Reshaping a minibinder against a methylated-DNA-[protein]-cysteine S-methyltransferase

The starting design was a 63-residue minibinder that laid two helices against a methylated-DNA-[protein]-cysteine S-methyltransferase from Methanomicrobiaceae. All structures and binding outcomes here were computed by a prediction model, not measured.

Target sequence: MHEGSCPFGLWHVHVAWEGDLVSGVCFLRHPASGGVPEQFTRYLAGDVTGLDGLHSVAVEGESLFARIYRAVQEVPYGETTTYGEVARRVGTVPRVVGTAMRLNPTPLVVPCHRVVAKDGPGGFSPSPELKQALLSMEKGKRTY

Starting binder: MSKRERKIREFREFVEKFLMRLMLFLERIEERGDGKPSKRDIKELESIVRFFLRRLIDFLKSD

A model of the two together, with the target as the first chain:
């Protein structure tokens, strides 16, 4: 399994993967040695198809959380949905969807930043500002 | 939120993501029906632990 990082603003996106299968993604303030799949570099530069062809370990299987992550993957680049809509689609409640978004081990590939509250962006680890930067980038705005 | 409070929250969220990744690993093994980790599964587990633990330690060392 490979690992590395690439910059996005003041953050560094750390990735663990093997082939096309992404095993972990996290955002830290410091880099690690090694590169990332070029799909991540392309996505972070604003390419709408950048992450195409990558897969997440989190969407495998039939657990409630896997079903939530697959539903979230259906949200297109540049679009958003709500916690309530995801909950309705998979047959659960918005609080459980919120927990799944917070616990997502592969953000970006499972685009939890596209799940927002009805009255605002909602939460995002490590910061709401990073979520807003990702959403703005996907709408064609320069954020970094 | 203070700098200390933000760091504690970030630490907790890191740990939660690590545990979630371990739960996904366990669920995949259980869904195969035999419940026994293979040599390949043990290598995968080592990689998961290495990725998250190294980054958690680096986070704790940073200011």
């Amino acid at each position: 399994m490979h690992e590395g990082s690439c910059p996005f603003g003041l953050w560094h996106v750390h990735v663990a993967w093997e082939g096309d299968l992404v095993s972990g993604v996290c955002f830290l303030r410091h880099p690690a040695s090694g590169g990332v799949p070029e799909q991540f570099t392309r996505y972070l530069a604003g390419d709408v198809t950048g992450l195409d062809g990558l897969h997440s370990v989190a969407v495998e299987g039939e657990s409630l959380f896997a079903r939530i992550y697959r539903a979230v993957q259906e949200v297109p680049y540049g679009e958003t949905t709500t916690y309530g809509e995801v909950a309705r689609r998979v047959g659960t409640v918005p609080r459980v969807v919120g927990t799944a978004m917070r616990l997502n081990p592969t953000p970006l590939v499972v685009p939890c930043h596209r799940v927002v509250a009805k009255d605002g962006p909602g939460g995002f680890s490590p910061s709401p500002e990073l979520k807003q930067a990702l959403l703005s980038m996907e709408k064609g705005k320069r954020t970094y | 939120m203070s700098k200390r409070e933000r760091k504690i929250r970030e630490f907790r969220e890191f740990v939660e993501k690590f545990l979630m990744r371990l739960m996904l690993f366990l669920e995949r093994i259980e869904e195969r029906g035999d419940g026994k980790p293979s040599k390949r599964d043990i290598k995968e587990l080592e990689s998961i632990v290495r990725f998250f633990l190294r980054r958690l330690i680096d986070f704790l060392k940073s200011d």

On the binder's first helix, E16 formed a salt bridge with target R102, M20 rested against target F65 and L103, and R21 hydrogen-bonded to target S23. On the second, F51 lay across the target's strands, while R54 and R55 paired with target E3. Each candidate was made from the best design so far, the template, and compared with it.

The first candidate, R6G, M20Q, R21Y and S62A, was expected to weaken the complex greatly. It had no reliable pose. M20Q put a polar amide where methionine had met the hydrophobic target F65 and L103, R21Y removed the arginine that bonded to target S23, and glycine tends to destabilize helices. Any of these might have contributed.

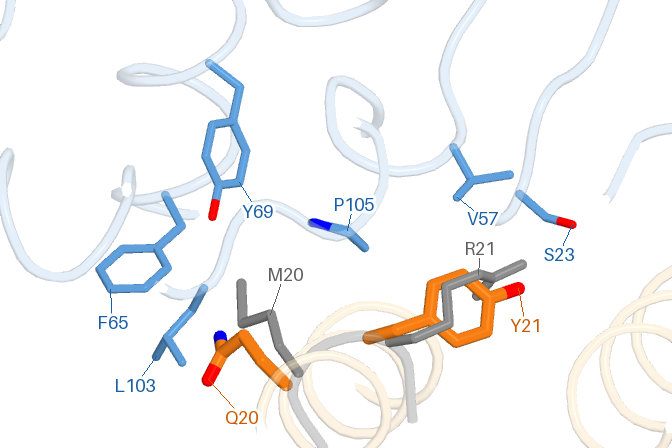
R21Y and M20Q near target S23, F65, L103 and P105, with old side chains gray, new ones orange and target residues blue. Here and below, any dashes link polar atoms that lie close in one sampled model; some don't hold up in repeat predictions, and the text doesn't count them.

The candidate with E27L, E31R, F51L and R54N was predicted to bind far more weakly than the template. The model could not place it confidently. E27 and E31 had only grazed the target, so the likelier causes were losing the F51 ring from the strands and the R54 charge that paired with target E3.

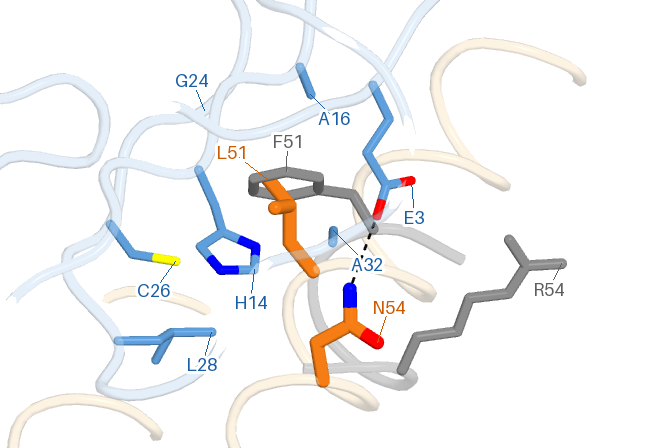
F51L and R54N with target E3, H14, A16, G24 and C26.

With F51M alone, the modelled hold on the target loosened sharply. Methionine still covered target V15, A16, G24 and C26 but no longer reached E3 or H14. The binder shifted, and its F14 left target C26. In this setting, the flexible side chain apparently could not anchor the pose as the flat ring had.

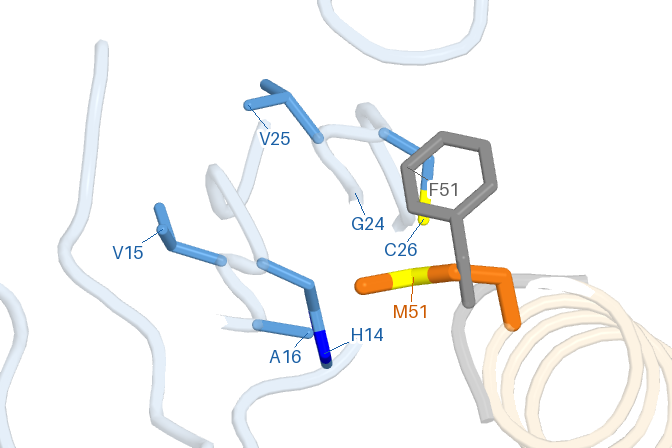
F51M with target H14, A16, G24 and C26, the old binder laid onto the new pose.

Per the model, E16D, I48S, F51L and R54A together probably lowered affinity a great deal. No dependable pose emerged. Aspartate has less reach toward target R102 than glutamate, alanine cannot pair with target E3, and leucine offers the strands less surface, but these effects could not be separated.

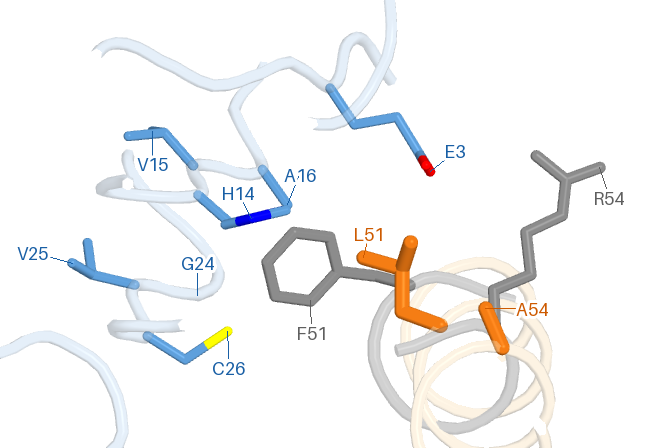
F51L and R54A with target E3, H14, G24 and C26, the variant laid onto the earlier pose.

What M20F did to predicted binding was improve it. Phenylalanine kept methionine's contacts with target F65 and L103 and added Y69 and P105. The ring presumably filled this hydrophobic patch more fully, outweighing the packing lost between binder E16 and target L103 and between binder R21 and target S23. This became the template.

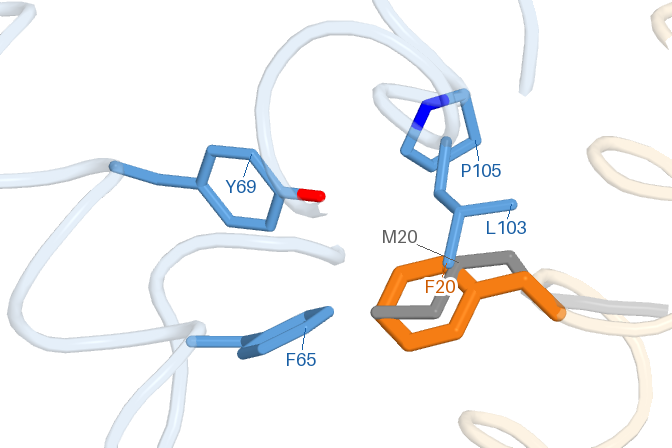
M20F with target F65, Y69, L103 and P105.

L24E was expected to weaken the complex substantially. Leucine had rested on target A58, whereas glutamate only brushed target S63. The pose moved, and binder F20 lost target Y69 and P105. A charge so near the hydrophobic patch was probably costly to shield from water.

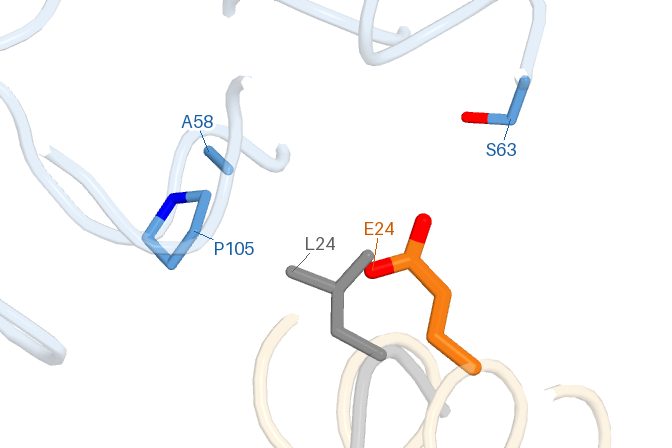
L24E with target A58, S63 and P105.

The candidate combining F14W, E16Y, K17N and R28N was computed to bind much less strongly than the template. W14 gave up the packing on target C26, Y16 lost the salt bridge to target R102, and N28 made no lasting contact. N17 bonded to the backbone of target L103 and binder E13 took over R102, but these gains apparently fell short.

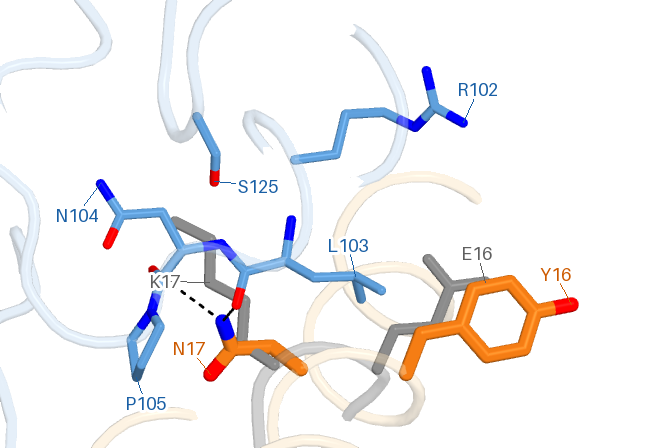
K17N and E16Y with target R102, L103 and S125.

With R21M, the predicted hold loosened markedly. Methionine kept the contact with target P105 but lost V57 and the hydrogen bonds to S23, and binder L24 came off target A58. Binder R28 gained a salt bridge to target E60, yet this pose seems to have depended more on arginine's polar tip at position 21.

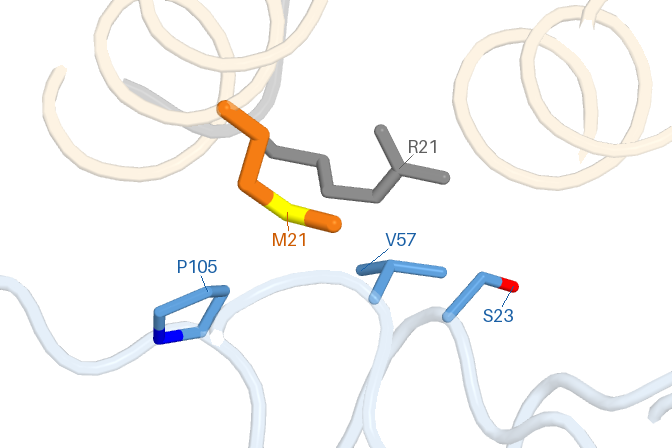
R21M with target S23, V57 and P105.

According to the model, E16I, L24S, S47R and R55P probably cut affinity severely. The pose was too uncertain to read. Proline disrupts helices, and here it replaced an arginine that engaged target E3, H14, C26 and L28. The edits also removed the partner of target R102 and made position 24 small and polar.

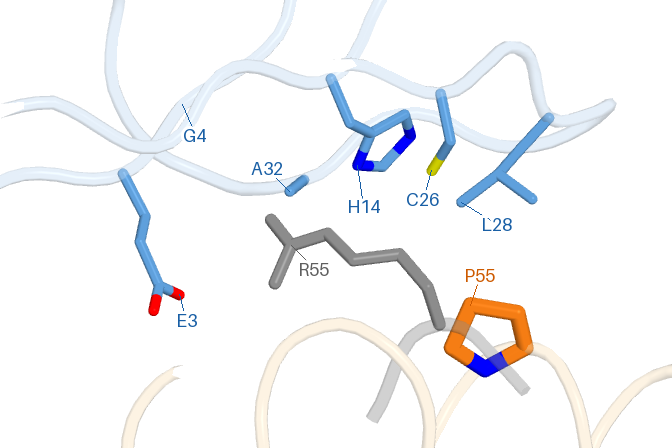
R55P with target E3, H14, C26 and L28.

The computed effect of R21L, F51Y, R54Y and S62F was a large reduction in binding. L21 retained its packing but could not hydrogen-bond to target S23, and Y51 covered only target A16 and G24. Y54 bonded to target H14, but in the shifted pose neither it nor binder R55 formed a salt bridge with target E3. F62 made no steady contact.

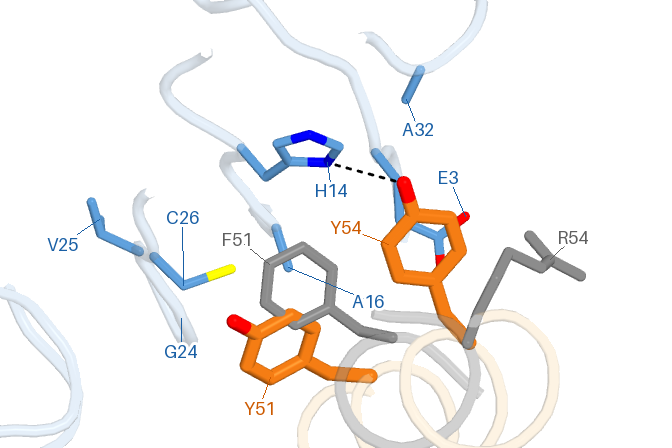
F51Y and R54Y with target E3, H14, A16 and G24.

K17S, E44V, F51M and K61E were together expected to strengthen the complex. The binder settled differently, with V44 against target S23, M51 on target G24, V25 and C26, and R21 bonding to the backbone of target V25 and P105. S17 and E61 made only glancing contacts. Since F51M alone had fared badly, its value probably depended on the surrounding residues and pose, and no single edit could take the credit. All four were carried forward.

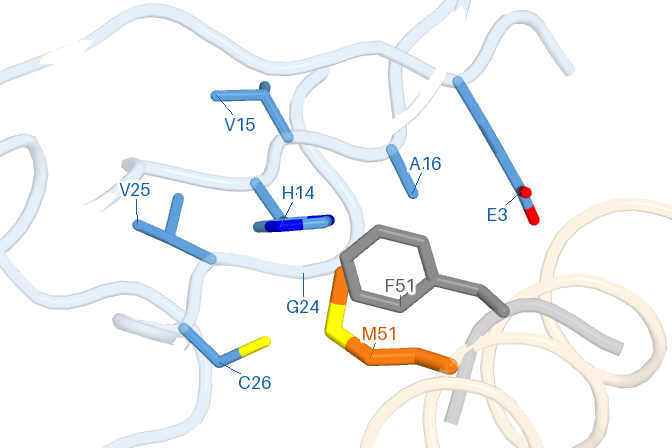
F51M with target H14, G24, V25 and C26.

The candidate bearing F20H, E31A, R40E and M51E was predicted to bind far more weakly than this new template. It yielded no trustworthy pose. The edits put polar or charged groups on both hydrophobic patches and removed the bond from binder E31 to the backbone of target E62. R40E also turned the salt bridge with target E60 into a likely repulsion.

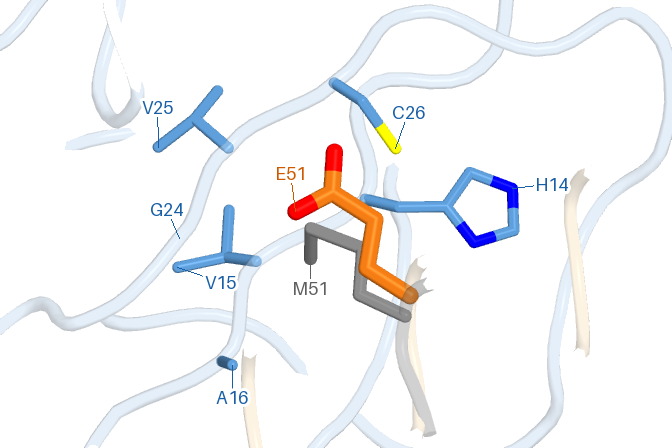
M51E with target G24, V25 and C26, the variant laid onto the earlier pose.

With R55D, the modelled hold loosened. Arginine had lain along target C26 and L28, which the short aspartate scarcely reached, though binder M51 picked up target A16. R55 had no salt bridge in this template, which suggests that its long aliphatic stem was what mattered.

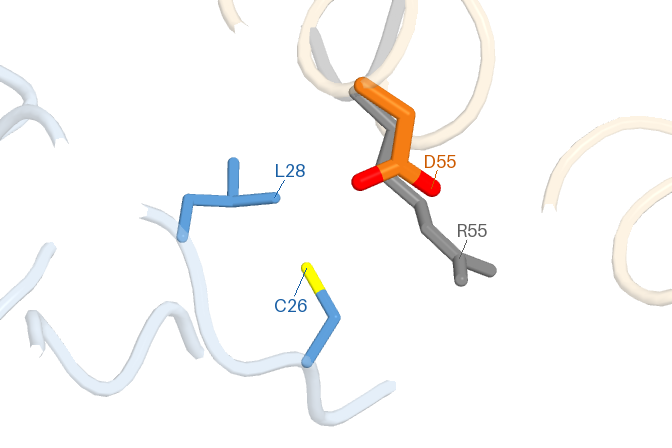
R55D with target C26 and L28.

Per the model, R21Q, E27L, K39D and K43R probably boosted affinity. Q21 stayed on target P105 but gave up arginine's backbone bonds, and R43 kept lysine's salt bridge to target E18. L27 only skimmed the target, and D39 made no stable contact. Elsewhere, binder R28 gained target V57 and binder M51 gained target H14. The contacts do not clearly explain the improvement. This became the template.

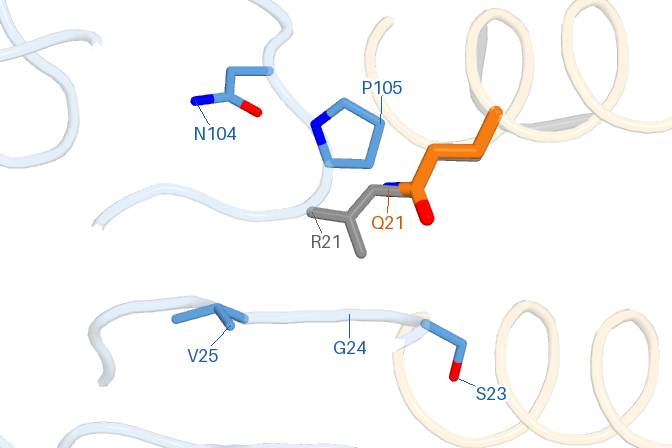
R21Q with target S23, V25 and P105.

What F20W, L24D, R28A and E61V did to predicted binding was reduce it steeply. W20 still met target F65 and L103, and V61 settled against target H30. However, D24 and binder M23 both lost target F65, and A28 could not reach target V57 or E60. The acid at position 24 echoed L24E, although it was not isolated here.

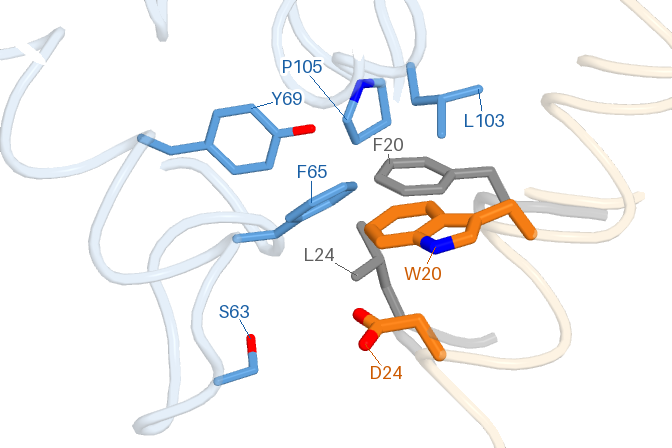
F20W and L24D with target S63, F65 and L103.

Q21F, L24K, R55M and D58F were expected to weaken the complex drastically. No credible pose was found. L24K brought a charge to the position that had packed on target F65, and phenylalanine could not replace the hydrogen bonds from D58 to target R29 and H30. Both were plausible causes.

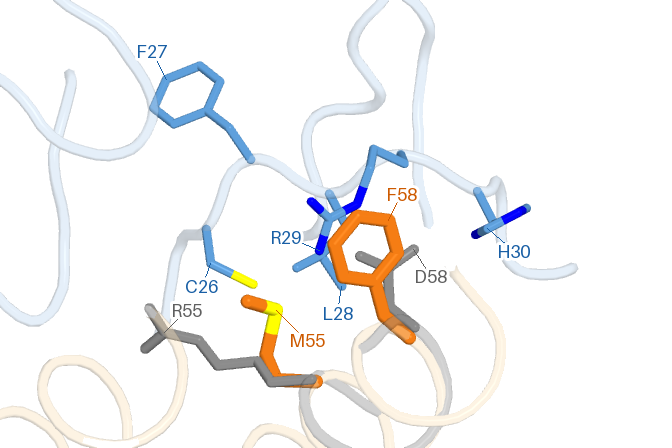
R55M and D58F with target C26, L28, R29 and H30, the variant laid onto the earlier pose.

The best design overall carried K17S, M20F, R21Q, E27L, K39D, K43R, E44V, F51M and K61E. It was predicted to bind far better than the start, with a confidently modelled interface.

Final binder: MSKRERKIREFREFVESFLFQLMLFLLRIEERGDGKPSDRDIRVLESIVRMFLRRLIDFLESD

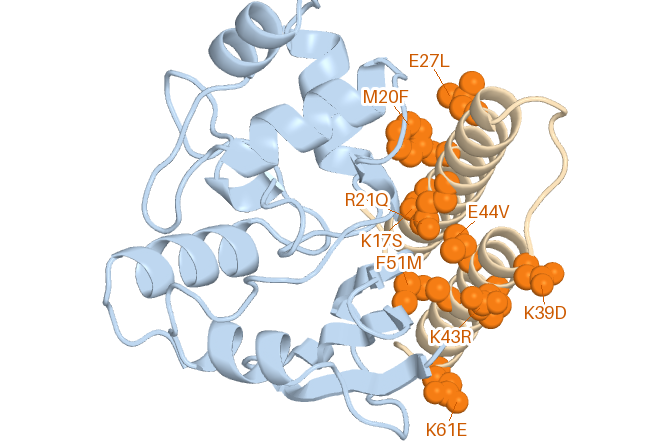
The final complex, with the target pale blue, the binder pale orange and side chains that differ from the start as orange spheres.

The predictions favored a binder that covered two hydrophobic patches. Target F65 and L103 suited phenylalanine at binder position 20, with M23 and L24 alongside on F65. The target's strands around G24 and C26 took a large nonpolar residue at 51, phenylalanine in the starting pose and methionine only in company with other edits. Beside it, target C26 and L28 preferred the long R55 to aspartate. At 21, the successive templates all kept a polar tip, either arginine or glutamine.

Around these patches, the favored design matched the target's charges, though most pairs were never tested singly. Binder E10 and E16 met target R29 and R102, R40 met target E60, R43 met target E18, and R50 and R54 met target E3. Binder E31 and D58 bonded to the backbone of target loops. The predictions argued against charge at 24 and a short acid at 55. Less directly, they also disfavored polar residues at 20 or 51, proline in the second helix, and removing several of these contacts at once.